User: The target, a WG repeat-containing protein from the Bacteroidota/Chlorobiota group, has a loop phenylalanine flanked by acidic residues. What suits this site?

Target: MKKLSFGIIIIFLISACSSKNENYLIKFYEGEFDEIGVPSGYLSSKGDTIIPIGKYFYCYTDTIRNFGMVIEQGTGKILGIDQNGTELYQVFNYDNGPDYVKSGLFRIIKQGKIGYADSNGKIVIQPRFNCAHPFKEDLAKVSDNCETIQDGEHSIWKSDNWYHITKNGIRVDK

Starting minibinder: MVRELRMKLAKLGYSVFPSKFKENGKDRYLLGIAAMDSPYFNEAIPPGNEELFDVFKYFDTWEEAKEFLQDYLAEKEAEAAQ

Backbone model:
């Protein structure tokens, strides 16, 4: 009678899964509170300083498990960062804050082009558009060539070359 | 001191948000506590939903808030020891 051998081989995969529970950043402050005007930074799970106080003008995200947002000093640009403190891209600024998640996606900027990321900060549609509207009902209106024109105190995008894309970045003709 | 309590709770899987704000000219204090596997932390932009917190509690003094946090840590340490 033959027994099935059990392999003992997968022990390293269990260790890798365990590291996800300990790979995060926690916001810390010069004081004891998160309040306006009190500078902040980020510590690792081990208490090491990953982002020193004062590197960013403001830290939006209190605990960074996958993705967090900060404000760059001097520019006011909103930056996406990962759980290692690595800057990923600029987050599109809308209504004096980070872009809203619509249809599970928000706009990002890299090298002057607009793309889209999911709520975990993963790029879903690579930055390639000159102008890109937020998603509405799973479609987004985008252009490879547009101009920004002033309309009173606001700017608007103008292009002769608008088209629509799906959440996978695929152009559709409607 | 509060940093140490926050780090101990973080090792147990809980994130702590200590806030101070003005209400009618008086200082008030808020503790938010959420499990790190909560849906609250899956949003790129925080939902602002207090119902996603395990704790969302106001205090008139910071000493009361610290005492609550110490008690909460003790509770979670006991649960983790099971």
């Amino acid at each position: 009678m033959k027994k099935l051998s059990f392999g003992i081989i997968i022990i390293f995969l269990i260790s890798a899964c365990s590291s996800k529970n300990e790979n995060y950043l926690i916001k810390f402050y010069e004081g004891e509170f998160d309040e306006i005007g009190v500078p902040s930074g980020y510590l690792s799970s081990k208490g090491d300083t990953i982002i020193p106080i004062g590197k960013y003008f403001y830290c939006y995200t209190d605990t960074i498990r996958n993705f967090g947002m900060v404000i760059e000093q001097g520019t006011g640009k909103i930056l996406g960062i990962d759980q290692n403190g690595t800057e990923l891209y600029q987050v599109f600024n809308y209504d004096n804050g980070p872009d809203y998640v619509k249809s599970g996606l928000f706009r990002i900027i890299k090298q002057g082009k607009i793309g889209y990321a999911d709520s975990n900060g993963k790029i879903v549609i690579q930055p390639r558009f000159n102008c890109a509207h937020p998603f509405k009902e799973d479609l987004a209106k985008v252009s490879d060539n547009c101009e920004t024109i002033q309309d009173g105190e606001h700017s608007i995008w103008k292009s002769d070359n608008w088209y629509h894309i799906t959440k996978n970045g695929i152009r559709v003709d409607k | 001191m509060v940093r140490e309590l926050r780090m101990k709770l973080a090792k147990l899987g809980y994130s702590v948000f200590p806030s101070k704000f003005k209400e009618n000219g008086k200082d008030r204090y808020l503790l938010g506590i959420a499990a790190m596997d909560s849906p609250y932390f899956n949003e790129a932009i925080p939902p602002g939903n207090e119902e996603l917190f395990d704790v969302f509690k106001y205090f008139d003094t910071w000493e009361e808030a610290k005492e609550f946090l110490q008690d909460y840590l003790a509770e979670k340490e006991a649960e983790a020891a099971q």

Expert: The structures and outcomes I describe are a model's predictions, plausible but not verified by experiment.

User: The first trial puts histidine in place of the binder's Ser15 and tryptophan in place of Phe41. What happens?

Expert: Both original residues rest against target Thr63, with Ser15 hydrogen-bonding to it. The variant is a poorer predicted binder, with no reliable placement. The larger rings may crowd that threonine.

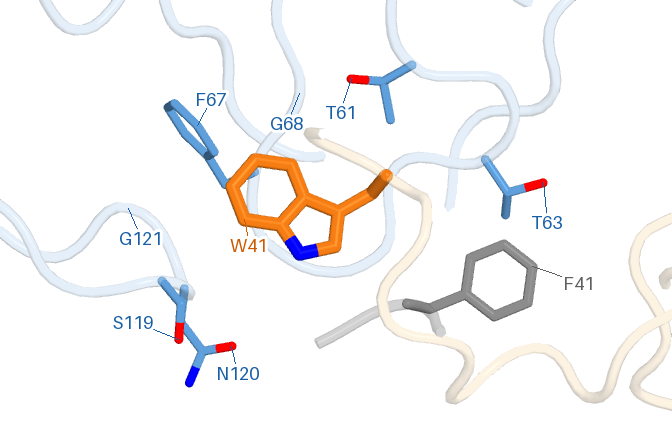
Tryptophan (orange) in place of Phe41 (gray), with target residues in blue, including Thr63 and Phe67. Dashes in these pictures mark polar contacts in a single prediction; the text follows the consensus of the predictions, so the two can differ.

User: And threonine in place of Phe41, with histidine in place of Asn42?

Expert: Phe41 meets target Thr63, while Asn42 hydrogen-bonds to target Arg65 and Ser119. The pair is predicted to be tolerated, but is not kept. The binder shifts, and His42 settles against target Thr61 and Met69, perhaps offsetting lost contacts.

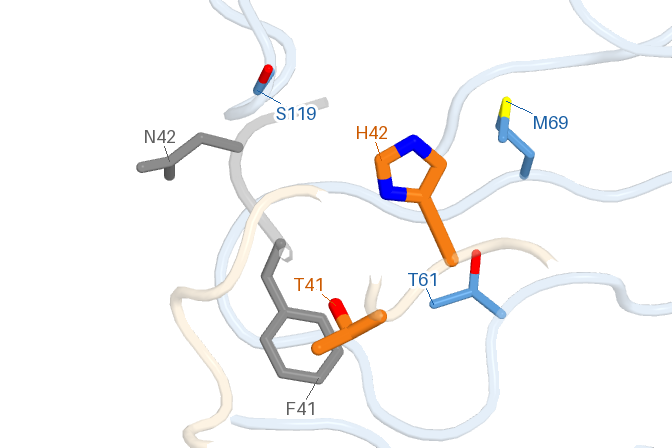
Threonine and histidine in place of Phe41 and Asn42, near target Thr61, Met69 and Ser119.

User: What about threonine in place of Glu43?

Expert: Glu43 only grazes target Ser119. Predicted binding is essentially unchanged, so the parent sequence, the best so far, stays. Threonine makes no lasting contact, suggesting little was at stake.

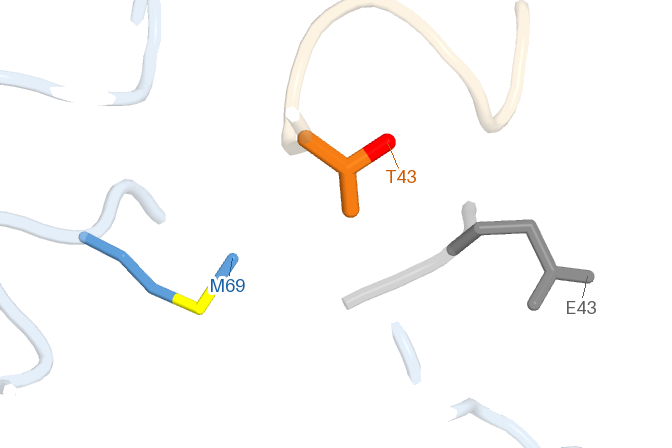
Threonine in place of Glu43, with target Met69.

User: Arginine in place of Val2, and tyrosine in place of Arg6?

Expert: Val2 brushes target Glu32; Arg6 lies against target Tyr29 and hydrogen-bonds to the Lys27 backbone. These mutations are predicted to be damaging, leaving no convincing complex. Losing Arg6's bond is one possible cause.

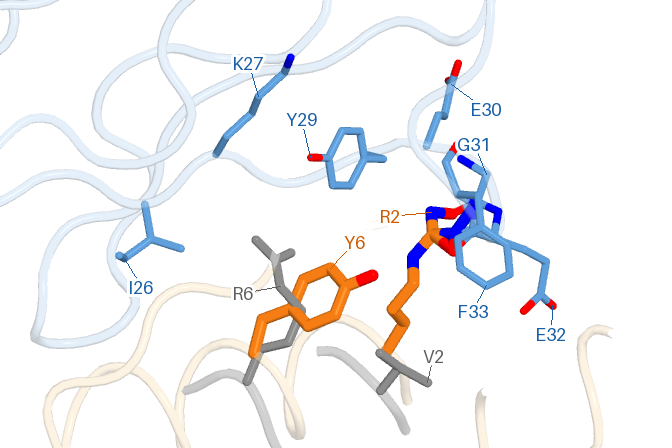
Arginine and tyrosine in place of Val2 and Arg6, near target Lys27, Tyr29 and Glu32.

User: Glutamine in place of Ser38, plus threonine in place of Ile45?

Expert: Ser38 skims target Arg65, and Ile45 sits against target Met69 and Pro98. The changes are predicted to be tolerated, though not carried forward. Neither new residue holds a contact, but a shift brings binder Pro39 against target Ser119, possibly compensating.

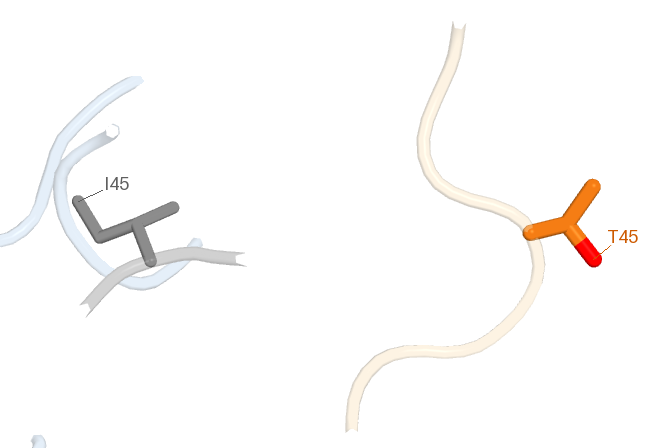
Threonine in place of Ile45, with no target residue close enough to show.

User: How does glutamine fare in place of both Met7 and Met36?

Expert: Met7 touches target Ser45; Met36 touches target Tyr24 and Arg65. The result is a poorer predicted binder that cannot be placed with confidence. Polar amides may suit these contacts less than methionine does.

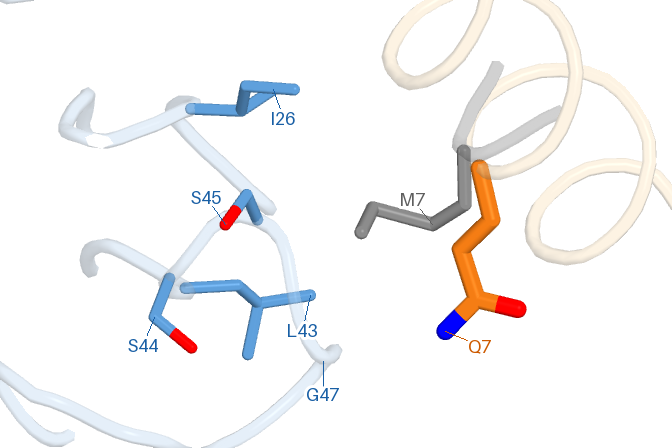
Glutamine in place of Met7, near target Ile26, Leu43 and Ser45.

User: Methionine in place of Ala10, with arginine in place of Pro18?

Expert: Ala10 nestles against target Tyr24 and Ile26, and Pro18 shares a backbone hydrogen bond with target Asp34. This combination is predicted to be damaging. No dependable arrangement emerges, perhaps because one or both longer side chains lack room.

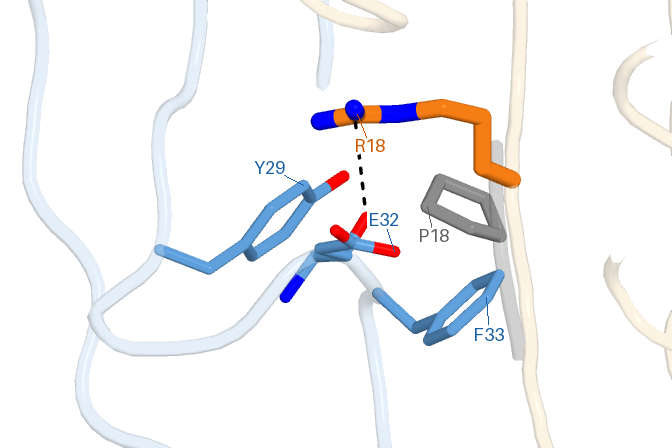
Arginine in place of Pro18, near target Tyr29, Glu32 and Phe33.

User: And arginine in place of both Met7 and Glu43?

Expert: Met7 leans on target Ser45, while Glu43 hardly reaches target Ser119. This gives a poorer predicted binder whose position is uncertain. A charge near the target's nonpolar Ile26 and Leu43 could be costly, though neither mutation is isolated.

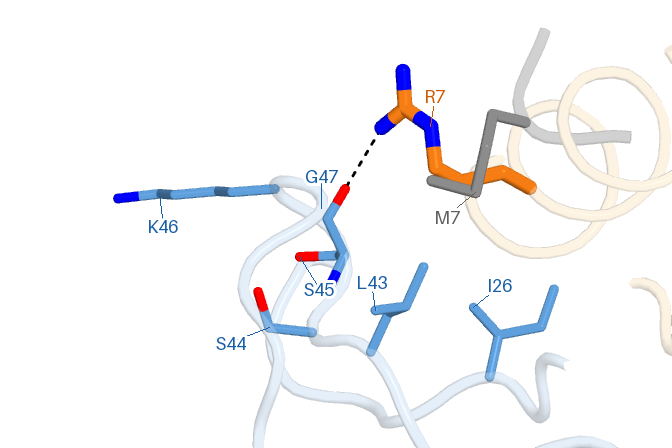
Arginine in place of Met7, near target Ile26, Leu43 and Lys46.

User: Alanine in place of Pro18, and tyrosine in place of Pro47?

Expert: Pro18 has its backbone bond to target Asp34; Pro47 has no stable contact. The variant is a far better predicted binder and becomes the parent sequence. Ala18 keeps the bond and, along with binder Val2, now meets target Phe33, while Tyr47 finds no steady partner. Removing prolines may let the strand and helix settle, but the credit cannot be divided.

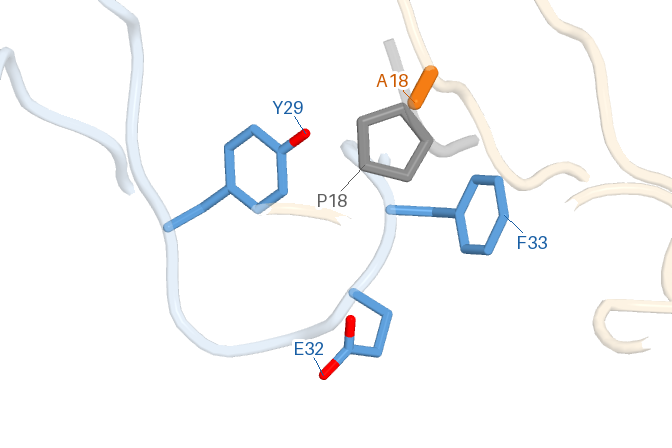
Alanine in place of Pro18, near target Tyr29, Glu32 and Phe33.

User: What follows from alanine in place of Arg6 and isoleucine in place of Phe17?

Expert: Arg6 hydrogen-bonds to target Lys27 and Tyr29, and Phe17 contacts target Asp62, including through a backbone bond. The pair is predicted to be severely damaging. Ala6 loses touch with the target, and Ile17 meets Asp62 without that bond. The missing hydrogen bonds probably contribute.

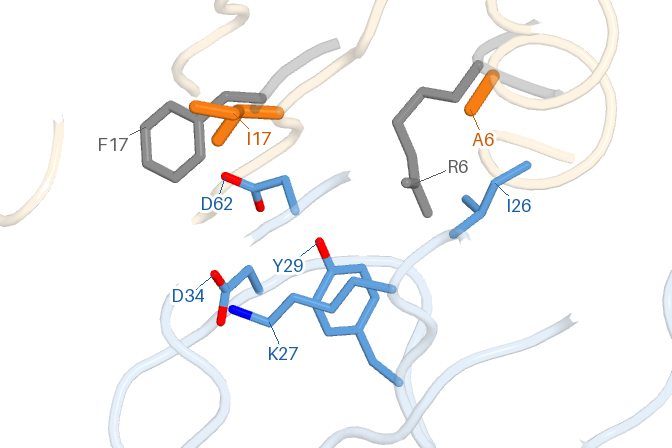
Alanine and isoleucine in place of Arg6 and Phe17, near target Lys27, Tyr29 and Asp62.

User: Methionine in place of Arg3?

Expert: In the parent sequence, Arg3 only skirts target Phe28, Tyr29, Glu32 and Leu43. The mutation is predicted to be advantageous and is kept. Met3 lies against target Ile26 and Phe28, a hydrophobic patch that probably prefers an uncharged partner.

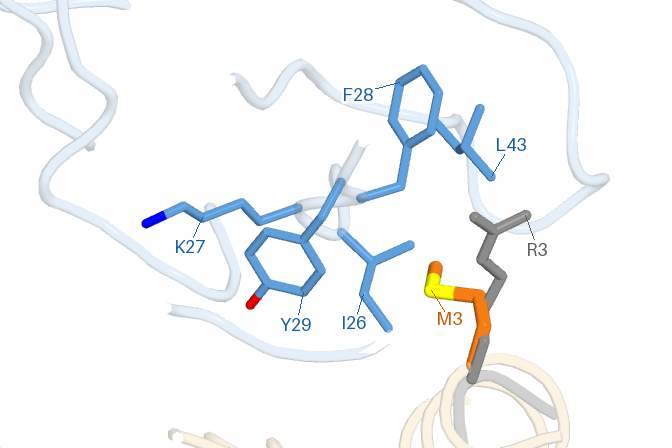
Methionine in place of Arg3, near target Ile26, Phe28 and Leu43.

User: Tyrosine in place of Met7?

Expert: Met7 now lightly touches target Tyr24, Ile26, Ser44, Ser45 and Gly47. Tyrosine makes a far poorer predicted binder. It presses on target Ile26, Leu43 and Ser45 and bonds to the Ser44 backbone, yet binder Val2, Ser15 and Phe41 lose packing. The ring may wedge the partners apart elsewhere.

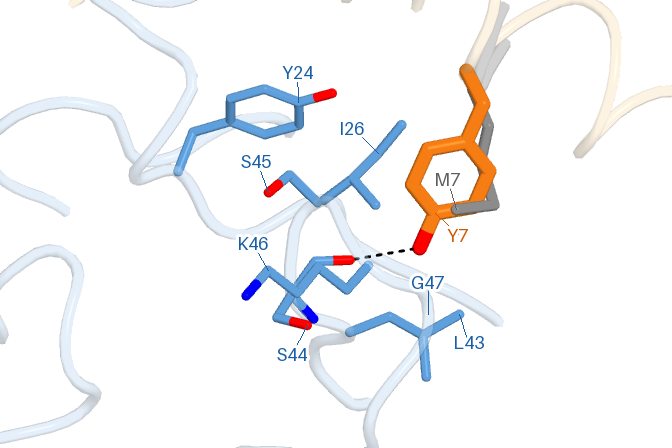
Tyrosine in place of Met7, near target Ile26, Leu43, Ser44 and Ser45.

User: Methionine in place of Pro46, with serine in place of Trp62?

Expert: Pro46 has no persistent contact, and Trp62 rests on target Phe33. This is a better predicted binder, and both mutations join the parent sequence. Met46 reaches target Phe67 and Met69, while Ser62 still touches Phe33. The added hydrophobic contact may explain the gain, though neither mutation is tried alone.

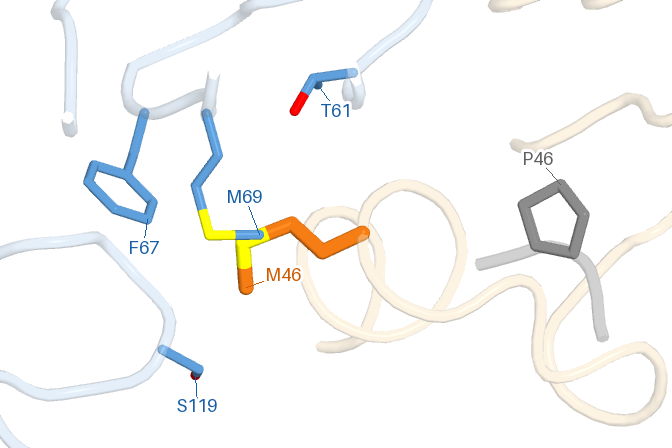
Methionine in place of Pro46, near target Phe67 and Met69.

User: Arginine in place of Met1, and glutamine in place of Met36?

Expert: Met1 grazes target Glu32; Met36 covers target Tyr24 and bonds through its backbone to Arg65. Together they are predicted to be damaging substitutions. Arg1 stays peripheral, while Gln36 engages target Arg65 but leaves Tyr24, suggesting that nonpolar contact with this ring matters.

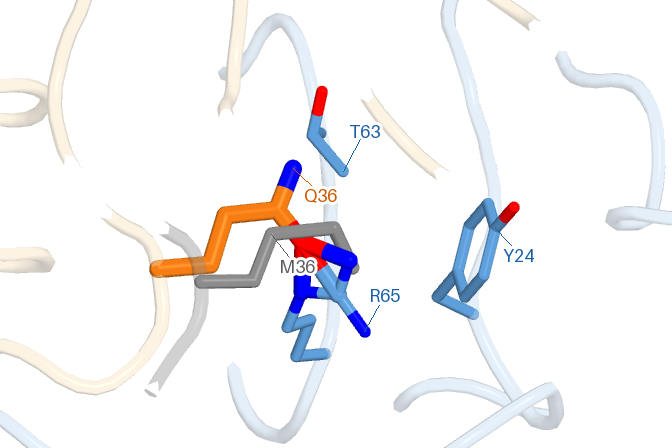
Glutamine in place of Met36, near target Tyr24, Thr63 and Arg65.

User: Phenylalanine in place of Met1?

Expert: Met1 has only its glancing contact with target Glu32. Phenylalanine is predicted to be tolerated, and the parent sequence stands. Its new hydrogen bond to Glu32 uses the binder's backbone, so the ring probably adds little.

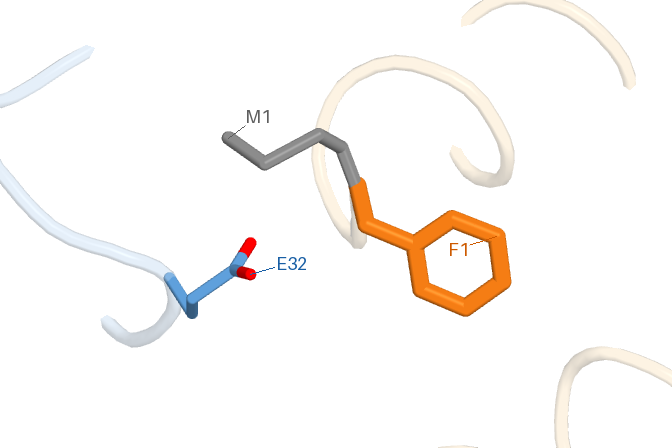
Phenylalanine in place of Met1, beside target Glu32.

User: Asparagine in place of Ser19?

Expert: Ser19 sits at the fringe of target Phe33 and Asp34. The mutation is predicted to be neutral and is not kept. Asparagine stays equally marginal, which likely explains this.

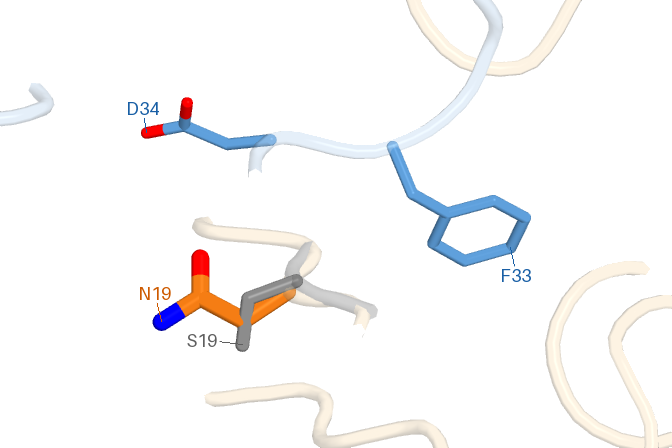
Asparagine in place of Ser19, near target Phe33 and Asp34.

User: Which design ranks highest overall?

Expert: This one, a far better predicted binder than the start: MVMELRMKLAKLGYSVFASKFKENGKDRYLLGIAAMDSPYFNEAIMYGNEELFDVFKYFDTSEEAKEFLQDYLAEKEAEAAQ

It carries methionine in place of Arg3 and Pro46, alanine in place of Pro18, tyrosine in place of Pro47 and serine in place of Trp62.

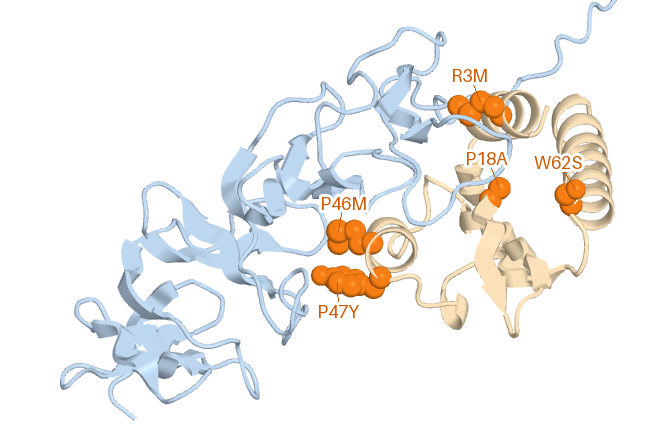
The final complex, target pale blue and binder pale orange, with side chains that differ from the start as orange spheres.

User: What does this target want from a binder?

Expert: The predictions favor flexible, nonpolar side chains on its hydrophobic patches: binder Met3 against target Ile26 and Phe28, Met7 against Ile26 and, judging from paired mutations, Met36 against Tyr24 and Met46 against Phe67 and Met69. They also favor a small residue at binder position 18, touching target Phe33 while its backbone pairs with Asp34. Binder Arg6 supplies polar links to target Lys27, Tyr29 and Asp62, as does binder Ser15 to target Thr63.

They disfavor tyrosine at binder position 7, despite its added local contacts. Less certainly, they argue against polar replacements for the binder's Met7 or Met36, bulk at its positions 10, 15 or 18, and giving up Arg6.